The target is the addiction module toxin RelE from the TACK group.

Target sequence: MSYRLETTRKFEKGFRKLASDLKRRVDKEVRLLETQPYSGKRLRGEFEGSFSLRLGDYRVIYWVDEFAKRIILLTVAHRRRVYE

Starting nanobody, numbered sequentially along the chain: QVQLQESGGGLVQAGGSLRLSCAASGSNFIILKMGWYRQAPGKEREFVAGILYDGRATYADSVKGRFTISRDNAKNTVYLQMNSLKPEDTAVYYCAVRVIDYDSSAGQFEGIYRYWGQGTQVTVSS

Co-folded model of the target and the binder:
């Protein structure tokens, strides 16, 4: 079963700031979530229920809406800032 | 924007029970997690219990076996059943929700945010 990707304004702002090669890699990796929604690292504590994808020093935070079969891309940022 | 309405606090004797409720209202959001934190005078706010969108619950060690969190998905309401209360449970209890906000005028999600209730006092006398 395939999940629909949706973005947030916060994710889009972070995405626009990325270098061109990183934009292409992020795009490729998030599209894999359409068929592998749980492949990211499961977050704990305050952010429990969300997941992160690692792309070098960057992280994509996302949430899986199992009921609506969609993935909401919440933010993308450098690992030092993404959990702030 | 989400608004939180807490209820159910009060004064109770040790060994007694209370049930807290927190209703999330407003429009244009998806609730990811709801939960309860508490803060006693002179102490840091601490996690008590949380329940995810899918119903998975987690508890602080100090309340396991005594407190039960549950939710009513249709009402966006979370409940905390507190049994076998002890004086050390005395605190202001805060409802918290983590949501994804949606901007209906733009047809787009904003991002993920956390909102806090005003708090409700729970006092357990010996």
């Amino acid at each position: 079963m395939s999940y629909r990707l949706e973005t947030t304004r916060k994710f889009e702002k972070g995405f626009r700031k990325l270098a061109s090669d990183l934009k292409r890699r992020v795009d490729k990796e998030v599209r894999l979530l359409e068929t592998q929604p749980y492949s990211g690292k499961r977050l704990r504590g305050e952010f429990e229920g969300s997941f992160s994808l690692r792309l070098g020093d960057y992280r994509v935070i996302y949430w899986v809406d199992e009921f609506a079969k969609r993935i909401i891309l919440l933010t993308v940022a450098h690992r030092r800032r993404v959990y702030e | 924007q989400v608004q939180l309405q807490e209820s159910g606090g009060g004064l109770v004797q040790a060994g007694g029970s209370l049930r807290l409720s927190c209703a999330a209202s407003g429009s244009n959001f998806i609730i990811l997690k709801m939960g309860w934190y508490r803060q006693a005078p002179g102490k840091e706010r601490e996690f008590v219990a949380g329940i995810l969108y899918d119903g998975r619950a987690t508890y602080a060690d100090s309340v396991k076996g005594r407190f039960t969190i549950s939710r009513d998905n249709a009402k966006n309401t979370v409940y905390l059943q507190m049994n076998s209360l002890k004086p050390e449970d005395t605190a202001v209890y805060y409802c918290a929700v983590r949501v994804i906000d949606y901007d209906s005028s733009a047809g787009q999600f904003e991002g993920i945010y956390r909102y806090w209730g005003q708090g409700t006092q729970v006092t357990v006398s010996s």

All structures and binding effects described here are predicted by computation, and none is measured.

## Variant 1

Q: What does the nanobody mutation L32V do to predicted binding?

A: Improvement. In CDR1, leucine and valine both rest against the target's Trp63, so the shorter side chain may simply fit better beside that ring. This variant becomes the parent, the design on which further mutations are made.

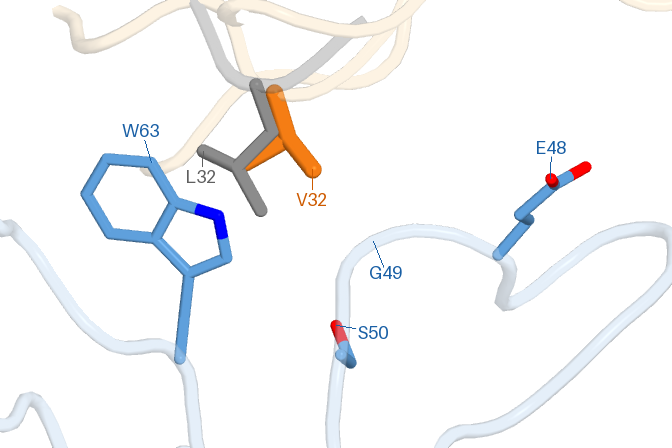
L32V near target Glu48, Gly49, Ser50 and Trp63, with the old side chain gray, the new one orange and target residues blue. Dashes in these pictures mark polar contacts in a single prediction; the discussion ignores those that don't recur across predictions.

## Variant 2

Q: Is it true that L52I, D103S and I112R together leave binding unaffected?

A: No, predicted binding drops sharply, and the pose changes. Arg112 trades a hydrophobic contact with target Leu74 for hydrogen bonds to target Ser50 and the backbone of Glu46, Phe47 and Glu48. Position 103 loses its salt bridge to target Arg9, and position 52 leaves target Glu48 and Gly49. No single mutation can be blamed.

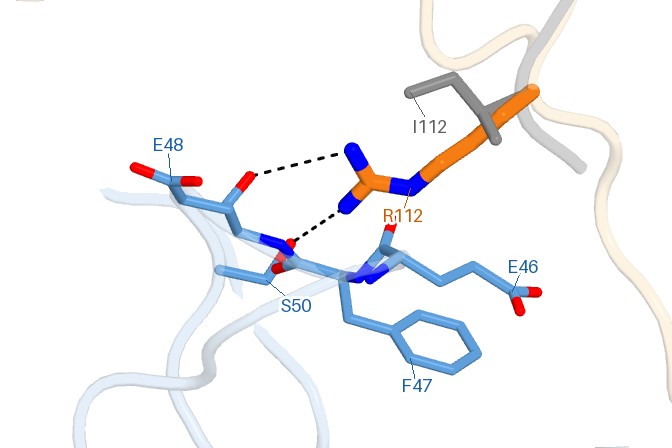
I112R with target Glu46, Phe47, Glu48 and Ser50, the old binder laid onto the new pose.

## Variant 3

Q: Is it correct that I31A outperforms the parent?

A: Correct, it is predicted to bind better. Neither side chain steadily touches the target, and binder Phe109 loses its contact with target Arg70, so the contacts do not explain the gain. I31A joins L32V in the parent.

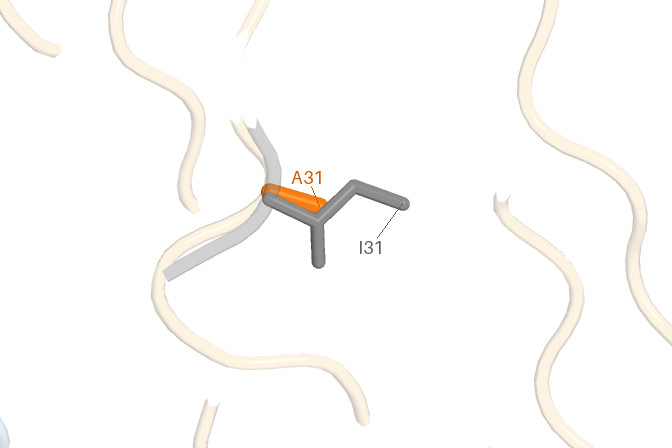
I31A, with no target residue close enough to draw.

## Variant 4

Q: Suppose we swap in L52V. Is that an upgrade?

A: No, the prediction is more of a wash. Like leucine, valine at this CDR2 position lies against target Glu48 and Gly49. The salt bridge to Glu48 passes from binder Lys33 to Arg56, perhaps an even trade. The parent keeps Leu52.

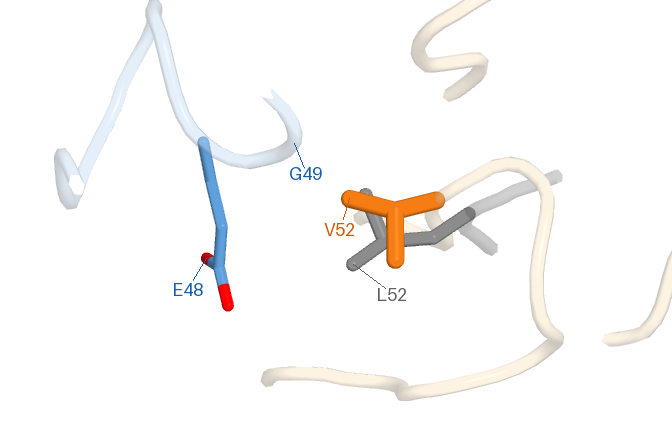
L52V beside target Glu48 and Gly49.

## Variant 5

Q: Compared with the parent, does F109M improve binding?

A: No, modelled binding declines. In CDR3, methionine keeps the contacts with target Thr8 and Ile72 and the backbone hydrogen bond to Arg9, and also reaches Glu6. A flat, rigid ring may suit this surface better than a flexible chain.

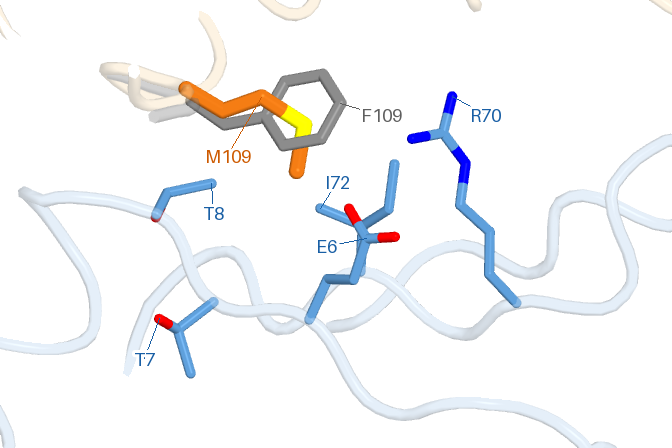
F109M among target Glu6, Thr8, Arg70 and Ile72.

## Variant 6

Q: What follows from combining R98T, D103R and E110K?

A: Decline, and a large one, with no reliable binding pose predicted. In the parent, Arg98 grips target Glu46 and Phe47, while Asp103 and Glu110 both form salt bridges with target Arg9. Reversing those two charges probably repels Arg9, though losing Arg98 may matter too.

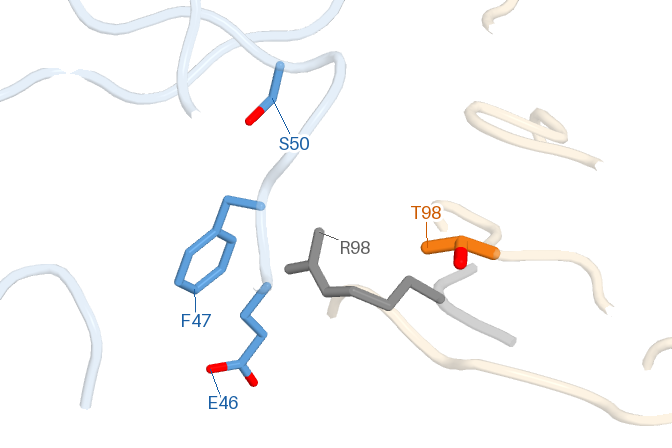
R98T near target Glu46, Phe47 and Ser50.

## Variant 7

Q: Would T58S, G111P and I112R leave binding as it is?

A: No, predicted binding falls steeply, and the nanobody cannot be placed with confidence. The parent's Thr58 and Gly111 only graze the target, whereas Ile112 meets target Leu74. Proline may distort CDR3, and arginine may be a poor partner for leucine, but these effects are not separated.

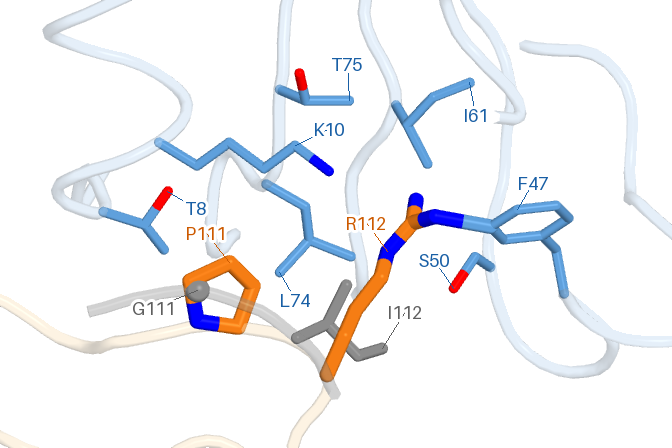
I112R and G111P near target Thr8, Lys10, Phe47 and Leu74.

## Variant 8

Q: Can we say that the variant with R98N, E110W and G111N beats the parent?

A: No, it is predicted to do far worse, with no dependable pose. It removes the arginine that holds target Glu46 and an acid that pairs with target Arg9. Replacing Gly111 may also restrict the loop's backbone.

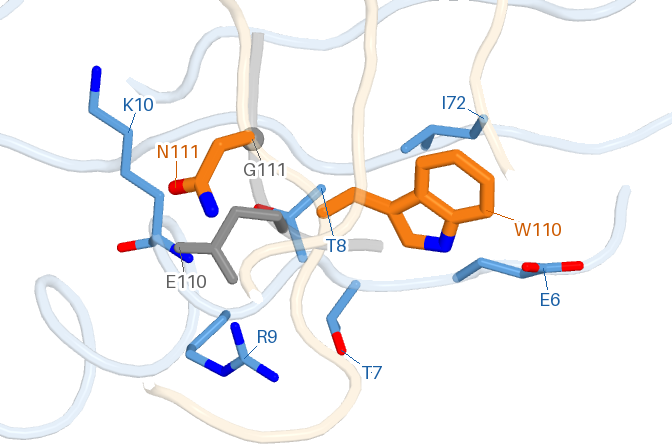
E110W and G111N near target Thr8, Arg9 and Lys10, the variant laid onto the parent's pose.

## Variant 9

Q: Suppose we introduce K33L, L52I and Y53H. Do we get an upgrade?

A: No, computed binding is about level. Position 33 exchanges a hydrogen bond to the target's Gly45 backbone and a salt bridge to Glu48 for packing against Glu46 and Glu48. Ile52 still covers target Glu48 and Gly49, and His53, like tyrosine, leans on target Trp63. New packing may offset the lost polar contacts. The parent stays unchanged.

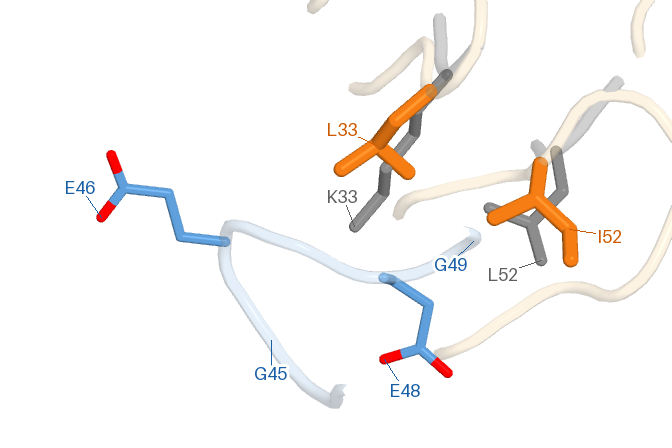
K33L and L52I beside target Gly45, Glu46, Glu48 and Gly49.

## Variant 10

Q: Against the parent, does the L52M version bind better?

A: No, it is expected to bind less well. Methionine touches target Glu48 but loses Gly49. Binder Lys33 also loses its salt bridge to Glu48, and here, unlike with L52V, Arg56 does not take over. Either loss could contribute.

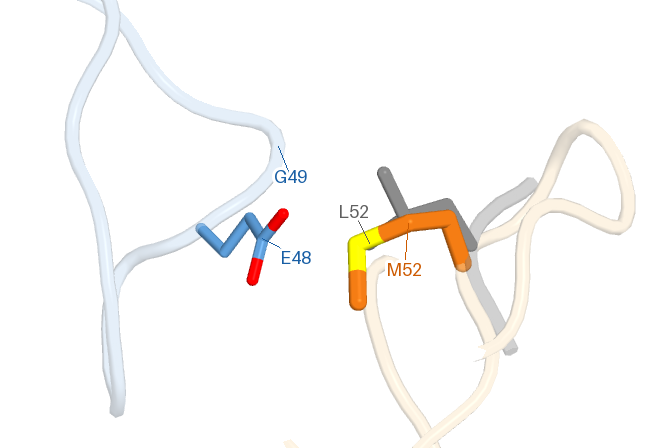
L52M beside target Glu48 and Gly49.

## Variant 11

Q: Which word describes the effect of K33R, R98Y and F109V on binding?

A: Decline, predicted to be severe, with no trustworthy pose. The mutations alter the partners of the target's Gly45 to Glu48 loop and remove the ring lying on target Thr8 and Ile72. Disturbing both patches may be more than the interface can absorb.

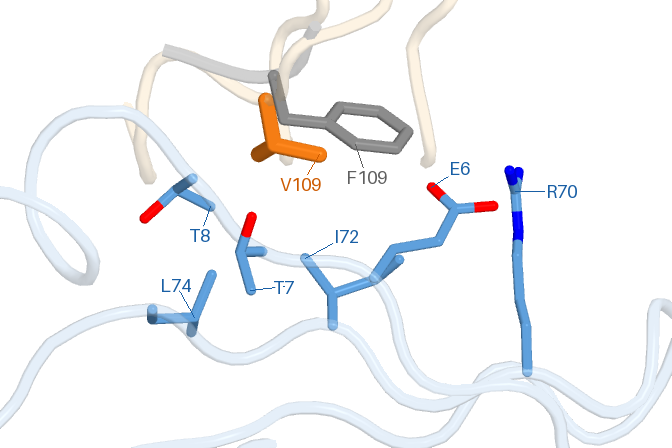
F109V among target Glu6, Thr8, Arg70 and Ile72.

## Variant 12

Q: Is it true that I100R makes no difference to binding?

A: No, predicted binding drops greatly, and no convincing pose emerges. The parent's Ile100, in CDR3, nestles against target Trp63, Ile72 and Leu74. Burying a long, charged side chain in that hydrophobic patch is probably costly.

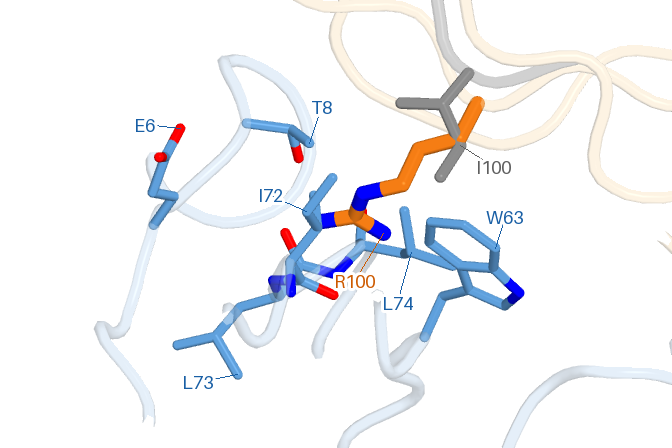
I100R near target Trp63, Ile72 and Leu74, the variant laid onto the parent's pose.

## Variant 13

Q: Is it correct that R98P outperforms the parent?

A: Incorrect, it falls far short in the prediction. Arginine lies along target Glu46 and Phe47 and hydrogen-bonds to the Glu46 backbone, while proline makes no lasting target contact. This single mutation suggests that Arg98 is an anchor, although proline may also strain the base of CDR3.

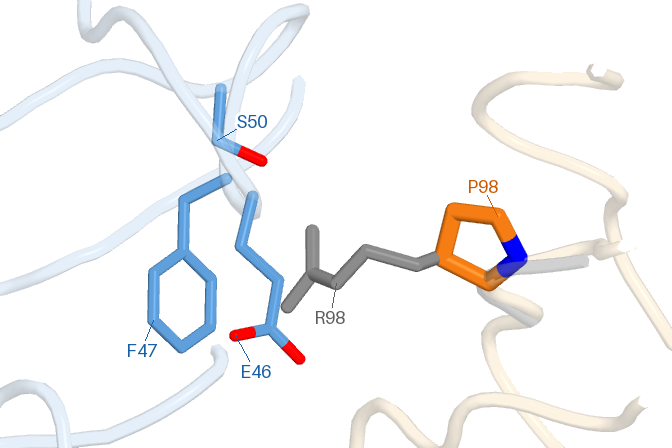
R98P near target Glu46, Phe47 and Ser50.

## Variant 14

Q: Suppose I30W, V32I and E110W go in together. Is that an upgrade?

A: No, it is a large predicted downgrade. Positions 30 and 32 still touch target Trp63, and Ile32 also meets Gly49. Trp110 keeps the backbone hydrogen bond to target Lys10 but replaces the Arg9 salt bridge with packing. The lost charge pair or the extra bulk in CDR1 could be responsible.

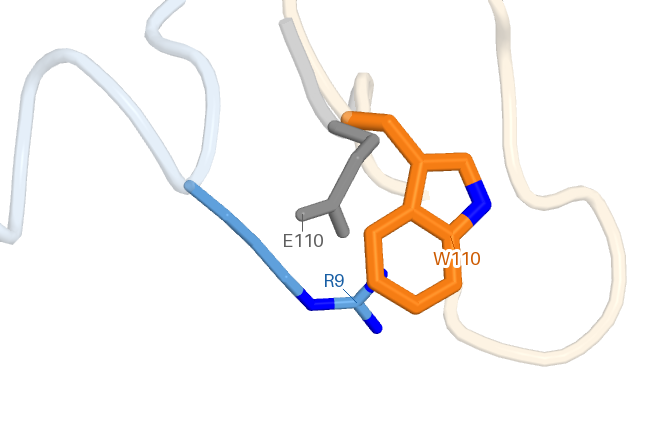
E110W beside target Arg9.

## Variant 15

Q: Compared with the parent, does I112V improve binding?

A: No, computed binding declines. One carbon shorter, valine loses the contact with target Leu74 and only brushes Lys10. This position seems to need a hydrophobic side chain with enough reach.

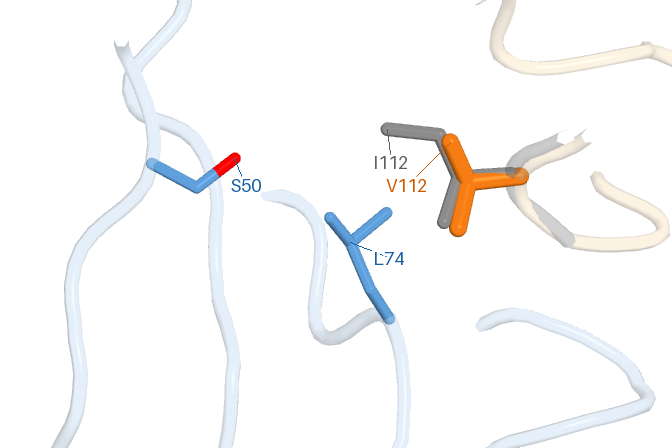
I112V near target Ser50 and Leu74.

## Variant 16

Q: What do D101L, F109Y and E110D do to predicted binding?

A: Improvement. Tyr109 retains phenylalanine's contacts and adds a hydrogen bond to target Arg70. Asp110 keeps the salt bridge to target Arg9 and the backbone hydrogen bond to Lys10, and adds one to the Arg9 backbone. Position 101 has no stable target contact before or after. Elsewhere, binder Tyr53 gains target Phe67, while binder Ile100 loses target Ile72. The new hydrogen bonds plausibly help, but no mutation is tested alone. All three enter the parent.

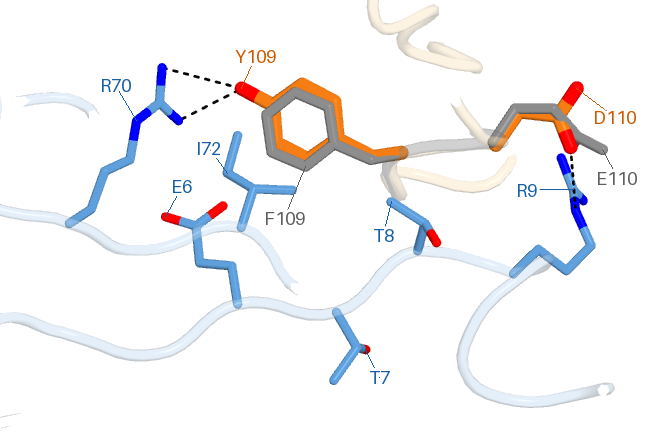
F109Y and E110D among target Thr8, Arg9, Arg70 and Ile72.

## Variant 17

Q: Would I100M leave binding unaffected?

A: No, predicted binding drops sharply. Methionine touches target Trp63 and Leu74, as isoleucine does, and adds Ile72, while binder Val32 loses target Gly49. These contacts hardly explain so large a fall, though isoleucine's branched shape may matter.

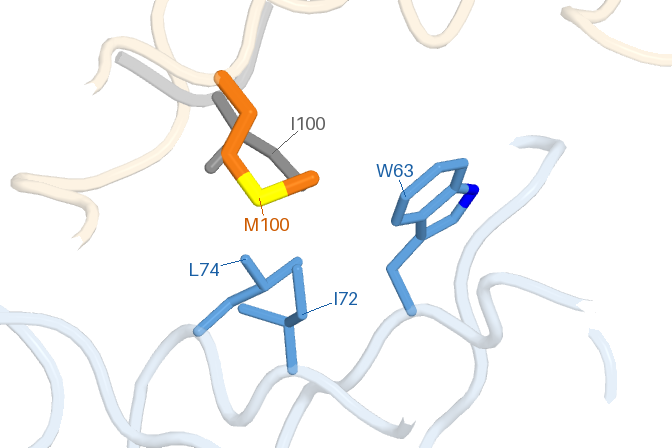
I100M against target Trp63, Ile72 and Leu74.

## What this target wants

The best design carries I31A, L32V, D101L, F109Y and E110D. It is predicted to bind far better than the starting nanobody, with a confidently modelled interface.

Final sequence: QVQLQESGGGLVQAGGSLRLSCAASGSNFIAVKMGWYRQAPGKEREFVAGILYDGRATYADSVKGRFTISRDNAKNTVYLQMNSLKPEDTAVYYCAVRVILYDSSAGQYDGIYRYWGQGTQVTVSS

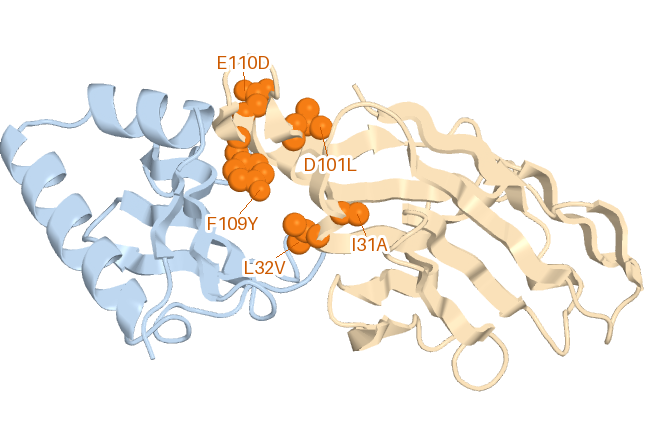
The final complex, with the target pale blue, the binder pale orange and side chains that differ from the start as orange spheres.

The predictions favor a binder whose CDR3 holds three patches. On the target's hydrophobic surface around Trp63 and Leu74, they favor isoleucine at binder positions 100 and 112, supported by Ile30, a compact Val32 and a ring at 53. At the target's Glu46 and Phe47, they favor Arg98, with binder Arg114 also pairing with Glu46. Around the target's Thr8 and Arg9, they favor an aromatic residue at 109 and acids at 103 and 110, with Tyr109 and Asp110 in the best combination.

Away from direct contact, alanine is preferred to isoleucine at binder position 31. Position 52 accepts leucine or valine, and isoleucine in one combination, but fares worse with methionine. The predictions also argue against methionine at 100 or 109, arginine at 100, proline at 98 and a shorter side chain at 112. Every combination that removes an acid facing target Arg9, or puts arginine at 112, is predicted to bind far worse.